Client: The target is a thioredoxin-dependent peroxiredoxin: MLNQPVPDFELPSTRNKTFRLSDTSGKNLVIYFYPKDDTPGCTTEGQDFRDAYKEFTQFDSEIVGISRDSVKSHEKFKMKMDFPFELLSDGDESICELFGVMKMKNMYGKQVRGIERSTFVVDSRGILRREWRGVKIPGHVQEVLEYVKTLPREKHGI

The starting design is a 68-residue minibinder: VEFLLELQENLKKETYDIIFKIQQYLKKKIKEGKSEYQKLYDMVDKIEEPATHIFDMTEDELIELANQ

Structure prediction before any mutation:
């Protein structure tokens, strides 16, 4: 899917809304997939995106986080952490499968399905331009921000 | 039954607090250019992942695991 249009999709979103990919036309979109709400790593990653959010918006870029948690769980997590961006609920894993972020993990001798922490940048025309898979959190959000700064900008932001 | 669930929640909270504090310290050291701390951060990630799995298990799943 890299350097190809992302198929349009919609997911339930925080603020009791529906997110649709095609509604982000004209802006870059940073999509980050994370395993589970309210865990240490996911809290740290979300905080890093939150702390950089103004810079992302200065470069015509929006952020959404996706996990398999319910919208109810996402609302609590967003409120607790004061995230300025929305969290999307992919409870049936359809969007996780679209982006290929599900991995089998060995947990205490059992194979379980879980999200591999990943980040994707979709440009203003809906084309997937960059992906990070198996993300290590230190320095990651800054790296995403620096990449977004290299994308073409619509000078009239209007 | 209620005691086991309460114990799981308390252990979860304490474990998450410890992991979070360690991760913040290591992330700060990495930001300061001390790249040797990246291996420790990776080790803490490997501890966190199975811990989050255990804390999400239902009582029946925990009993099944204990009987292995």
């Amino acid at each position: 899917m890299l350097n190809q249009p992302v198929p349009d999709f919609e997911l339930p979103s925080t603020r009791n809304k529906t997110f649709r990919l095609s509604d982000t036309s004209g802006k870059n979109l940073v999509i980050y997939f994370y395993p589970k709400d309210d865990t240490p790593g996911c809290t740290t990653e979300g905080q890093d995106f939150r702390d950089a959010y103004k810079e992302f918006t200065q470069f015509d870029s929006e952020i959404v986080g996706i996990s398999r948690d319910s919208v109810k769980s996402h609302e609590k997590f967003k409120m607790k952490m004061d995230f300025p961006f929305e969290l999307l609920s992919d409870g049936d894993e359809s969007i996780c499968e679209l982006f290929g972020v599900m991995k089998m993990k060995n947990m205490y001798g059992k194979q379980v399905r879980g999200i591999e922490r990943s980040t994707f940048v979709v440009d203003s025309r809906g084309i997937l331009r960059r992906e990070w898979r198996g993300v290590k959190i230190p320095g990651h959000v800054q790296e995403v921000l620096e990449y977004v700064k290299t994308l073409p900008r619509e000078k009239h932001g209007i | 039954v209620e005691f086991l669930l309460e114990l799981q929640e308390n252990l979860k909270k304490e474990t998450y607090d410890i992991i979070f504090k360690i991760q913040q310290y290591l992330k700060k050291k990495i930001k300061e250019g001390k790249s040797e701390y990246q291996k420790l951060y990776d080790m803490v990630d490997k501890i966190e992942e199975p811990a989050t799995h255990i804390f999400d298990m239902t009582e029946d799943e925990l009993i099944e695991l204990a009987n292995q």

How does it sit?

Consultant: Binder helix 1 lays Y16, I19 and F20 against target P40, while Q24 and K27 reach target T44 and D48. Helix 2 runs from target P138 and K136, past P40, to K105, M107 and Y108. Helix 3 also meets Y108. All structures and binding effects here are computed, not measured.

Client: What is the expected effect of binder edits F20L, Q38N and E49F together?

Consultant: They are expected to diminish binding. Binder F20 rests on target P40, Q38 grazes target K136 and P138, and E49 forms a salt bridge with target K105. Phenylalanine cannot keep that charge pairing, which may matter, but the variant has no reliable pose to check.

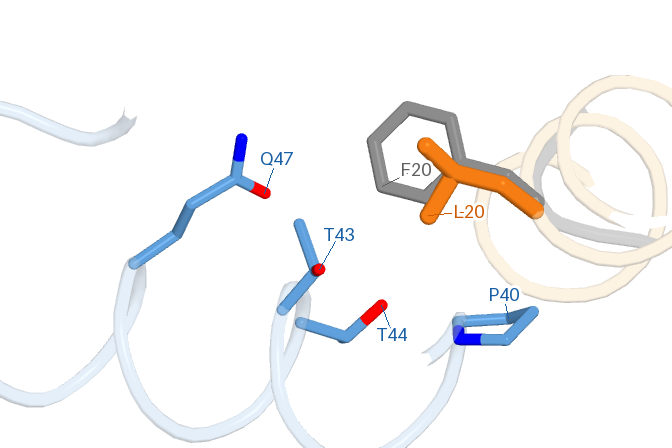
Binder edit F20L near target P40, T43, T44 and Q47, with the old side chain gray, the new one orange and target residues blue. These views use one predicted model apiece and draw its polar contacts as dashes; some don't hold up in repeat predictions, and the text doesn't count them.

Client: Could E48P with A51G cost the binder some grip?

Consultant: Yes, the predicted grip loosens sharply, and the placement becomes uncertain. Binder E48 lies against target P40 and hydrogen-bonds to the backbone of target G41; A51 only brushes target Y108. Proline cannot make that bond, and both replacements may destabilize helix 2.

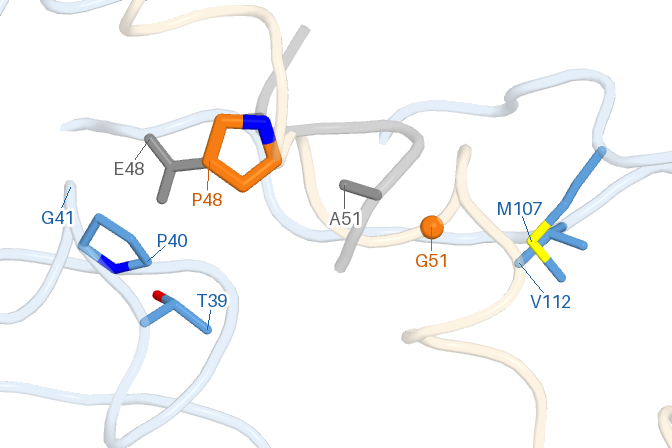
E48P and A51G near target P40, G41 and M107.

Client: Consider I19V, F20D and I54S. Do they raise, lower or preserve binding?

Consultant: They greatly lower predicted binding, leaving no dependable pose. Binder I19 and F20 cover target P40, and I54 meets target Y108. Smaller or polar replacements probably cover those nonpolar rings poorly.

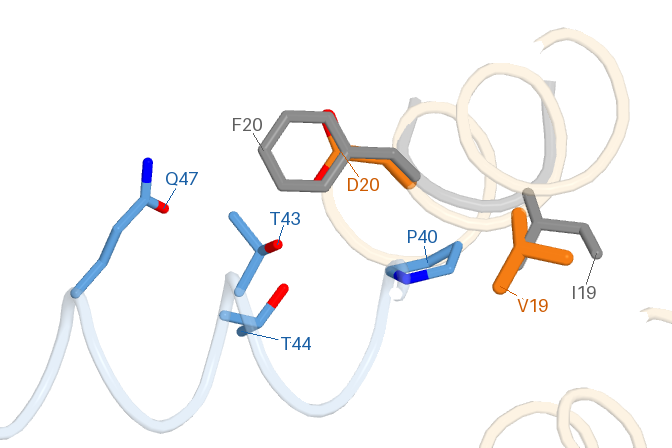
F20D and I19V laid onto the earlier design's pose, near target P40, T43 and T44.

Client: What should I expect from I30M, E49S and Q68K?

Consultant: Weaker predicted binding. Binder I30 contacts target P138, and Q68 skims target Y108 and K110. Serine gives up E49's pairing with target K105, and the new lysine might repel K110, but the pose is too uncertain to tell.

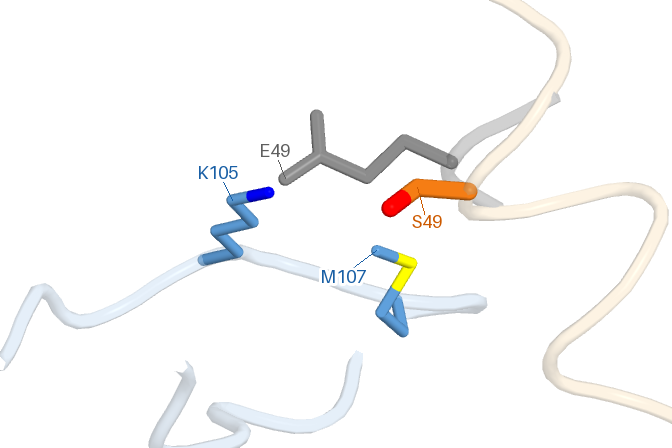
E49S near target K105 and M107.

Client: Could Q38M with I54L loosen the hold?

Consultant: No, the predicted hold tightens. Where glutamine hardly reaches, binder M38 settles against target K136 and P138; methionine plausibly suits the lysine's hydrocarbon stem and the proline ring. L54 keeps the contact with target Y108. Binder F20 also gains target T43, and binder M57 gains Y108. Either edit could be responsible, and both enter the baseline, the best design so far.

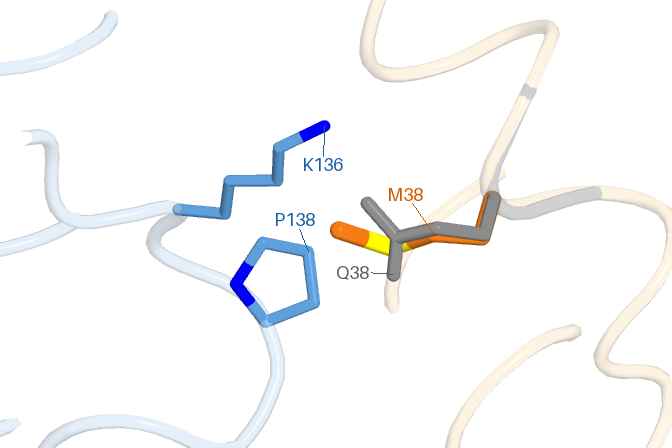
Q38M near target K136 and P138.

Client: Consider K27Y with H53D. Which way does binding go?

Consultant: Down, by prediction. Binder Y27 trades lysine's salt bridge with target D48 for a hydrogen bond and reaches target P138. Binder D53 pairs with target K105 and keeps M107, but loses histidine's contacts with Y108 and V112. Binder E49 and T52 also shed packing. With gains and losses mixed, the cause is unclear.

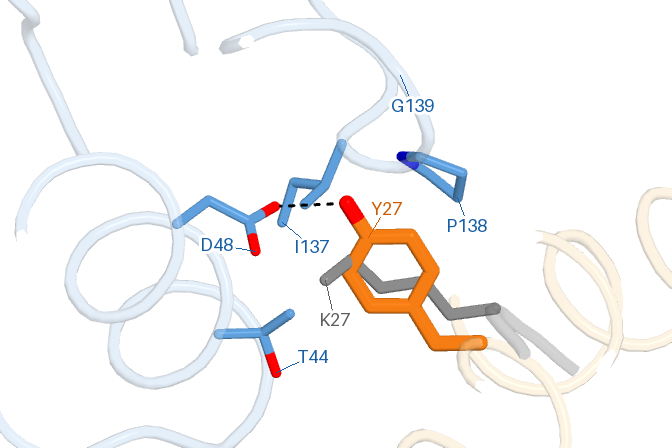
K27Y near target T44, D48 and P138.

Client: What is the expected effect of I19M with E48F?

Consultant: They are expected to diminish binding greatly. Binder M19 still meets target P40, but F48 gives up both P40 and the bond to target G41, merely grazing Y108. Contacts shift elsewhere along helix 2, suggesting that glutamate helps seat it.

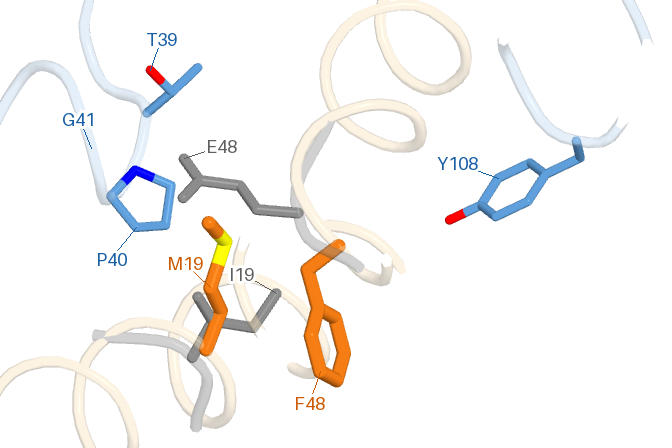
E48F and I19M near target P40, G41 and Y108.

Client: Could F20L with K27Q cost some grip?

Consultant: Yes, the modelled grip loosens. Binder L20 retains target P40 and T43. Q27 replaces the salt bridge to target D48 with a hydrogen bond and leaves target T44, while binder Q24 switches from T44 to target Q47. Losing hold of T44 may contribute, as may the smaller side chain at 20.

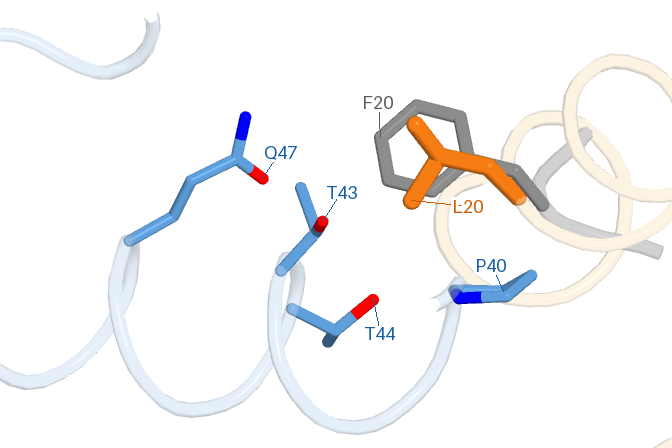
F20L near target P40, T43 and T44.

Client: Consider I19F and Q24N. Is binding raised, lowered or preserved?

Consultant: Lowered a great deal, in the prediction. Binder F19 contacts target P40, but its neighbor F20 no longer does, perhaps through crowding. The shorter N24 loses glutamine's hydrogen bond to target T44, and binder M57 leaves target Y108.

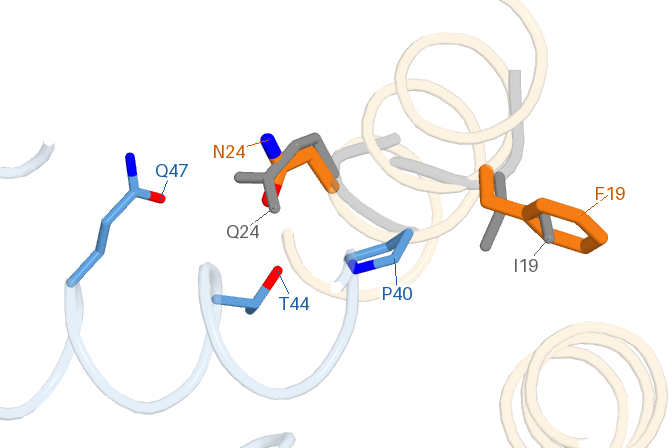
I19F and Q24N near target P40, T44 and Q47.

Client: What is expected of F20Y with K27Y?

Consultant: Essentially no effect on predicted binding, so the baseline stays. Binder Y20 keeps target P40 and exchanges T43 for a hydrogen bond to Q47. Y27 lies along target T44, D48 and P138, hydrogen-bonding to D48. These contacts may offset the lost salt bridge.

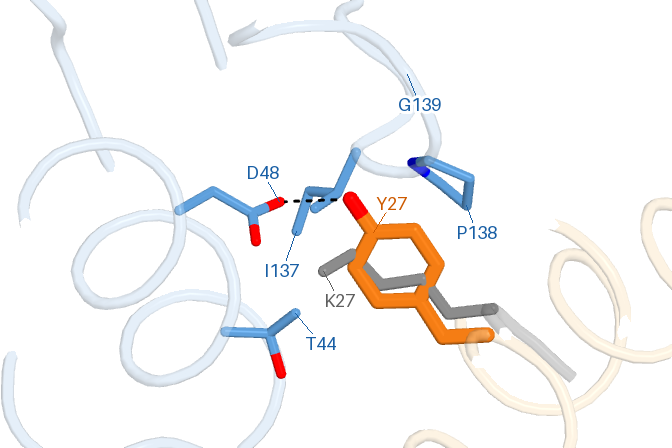
K27Y near target T44, D48 and P138.

Client: Could E6D, P50R and H53D weaken the grip?

Consultant: No, the computed grip tightens, and all three join the baseline. Binder position 6 makes no lasting target contact. R50, like proline, packs against target Y108 with a backbone hydrogen bond, and may suit the helix better. D53 loses target V112 but pairs with K105, keeping M107 and Y108, while binder E49 and T52 shed some packing. H53D fares worse beside K27Y, where it loses Y108, so its value may depend on context.

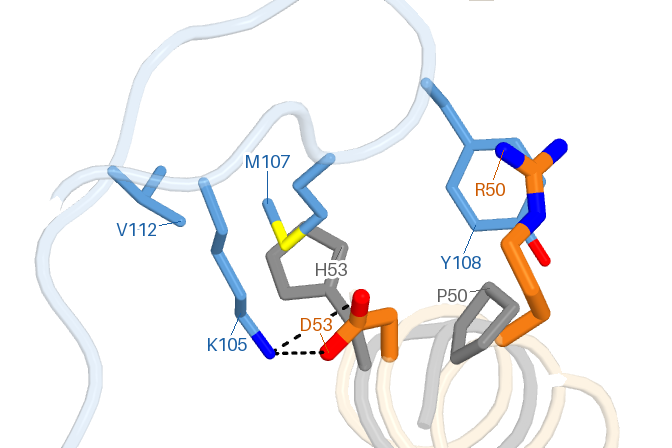
H53D and P50R near target K105, M107 and Y108.

Client: Consider Q8N, F20Y and A66K. What happens to binding?

Consultant: It is predicted to stay about level, and the baseline stands. Binder positions 8 and 66 have no persistent target contact before or after. Y20 again holds target P40 and swaps T43 for a bond to Q47, suggesting either aromatic ring serves.

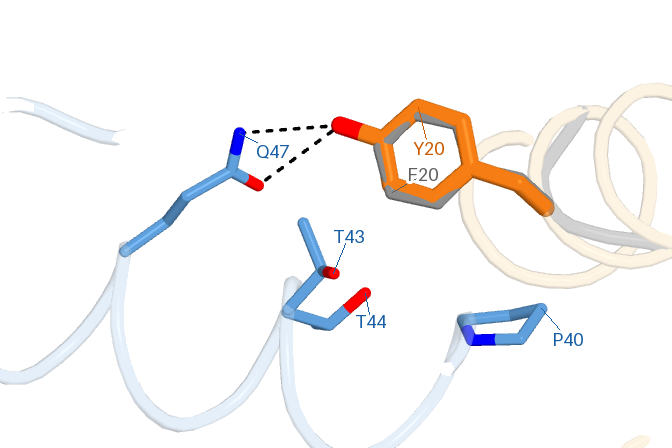
F20Y near target P40, T43 and Q47.

Client: What is the expected effect of E2D, F20Y and K27Y?

Consultant: Little or none is expected, and nothing carries forward. Binder position 2 stays off the interface. Y20 bonds to target Q47, and Y27 covers target T44 and P138 as lysine now does, hydrogen-bonding to D48. Binder E64 takes over E61's salt bridge with target K110. These look like even trades.

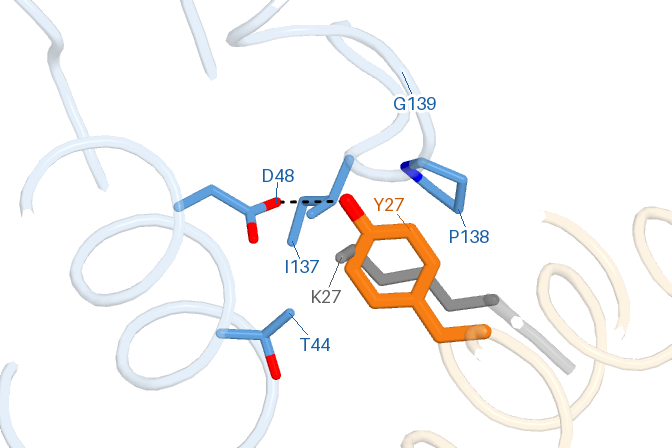
K27Y near target T44, D48 and P138.

Client: Could Q23E, E49P and L65M cost some grip?

Consultant: Yes, the predicted grip loosens severely, with no trustworthy pose. In the baseline, binder Q23 skims target P40 and G41, E49 pairs with target K105, and L65 meets target Y108. Proline removes that pairing and may distort helix 2, while E23 might repel binder E48.

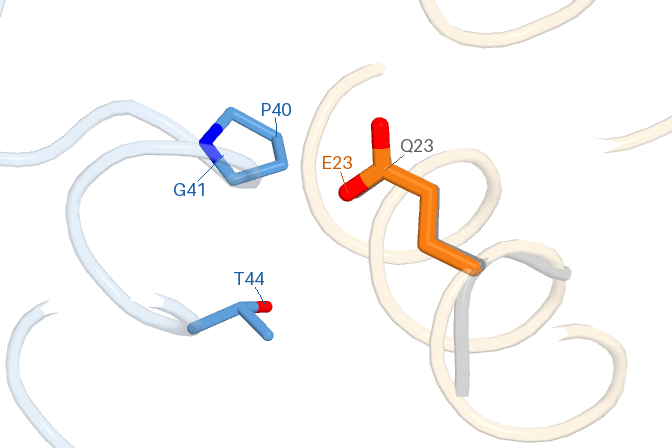
Q23E near target P40, G41 and T44.

Client: Consider R50I, M57R and E61I. Do they raise, lower or preserve binding?

Consultant: They roughly preserve it in the prediction, so the baseline holds. Binder I50 stays on target Y108 without the backbone bond. R57 leaves target M107 and Y108 for the like-charged K110, and I61 drops the salt bridge to K110. Binder D53 loses target K105 but hydrogen-bonds to Y108. The contacts do not explain why this costs so little.

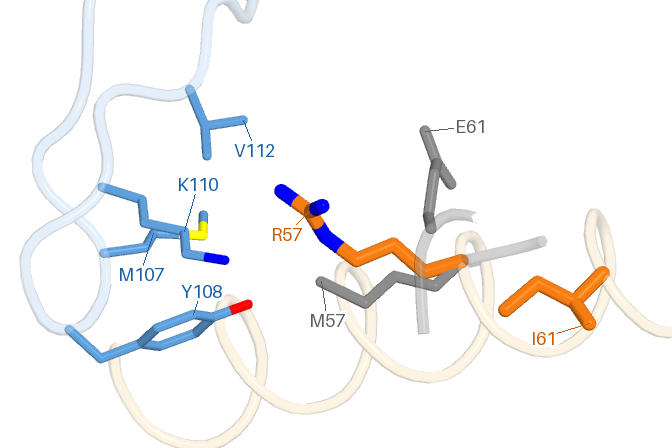
M57R and E61I near target M107, Y108 and K110.

Client: What should I expect from Q24R with E48L?

Consultant: Much weaker predicted binding, and no settled pose. Binder Q24 hydrogen-bonds to target T44, and E48 to the backbone of target G41. Leucine cannot make that bond, and arginine may be too long to replace glutamine.

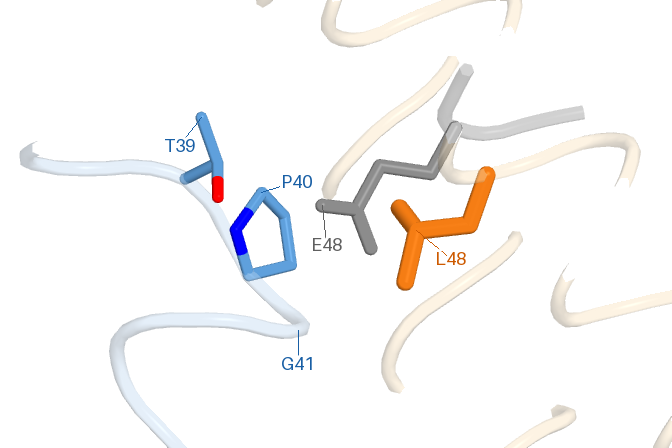
E48L near target T39, P40 and G41.

Client: Which design is best overall?

Consultant: The one carrying E6D, Q38M, P50R, H53D and I54L, with a confidently modelled interface and far better predicted binding than the start: VEFLLDLQENLKKETYDIIFKIQQYLKKKIKEGKSEYMKLYDMVDKIEERATDLFDMTEDELIELANQ

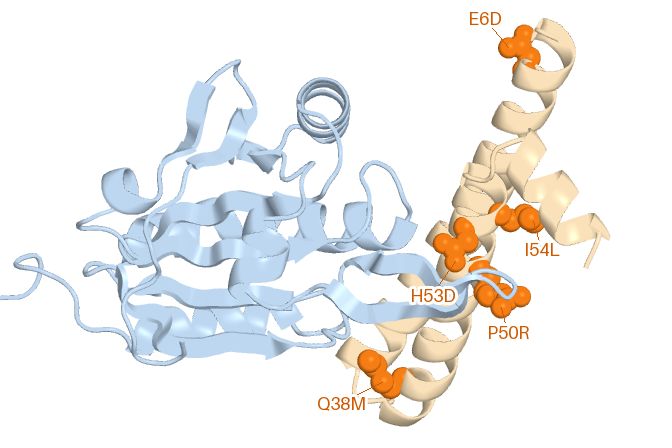
The whole final complex, with the target pale blue, the binder pale orange and side chains that differ from the start as orange spheres.

Client: What does this target want from a binder?

Consultant: Edits always come in groups, so individual preferences are inferences. Around target P40, the predictions favor isoleucine at binder 19, phenylalanine or tyrosine at 20, and glutamate at 48 to bond with the G41 backbone. They favor glutamine at binder 24 for target T44, lysine or tyrosine at 27 for target D48, and methionine at 38 against target K136 and P138.

On the other flank, they favor acidic binder residues at 49 and, in context, 53 facing target K105, with leucine at 54 against target Y108. Binder 50, 57 and 61 appear more tolerant.

They disfavor replacing binder I19, Q24, E48 or E49, putting proline at 48 or 49, and placing a small charged side chain over target P40.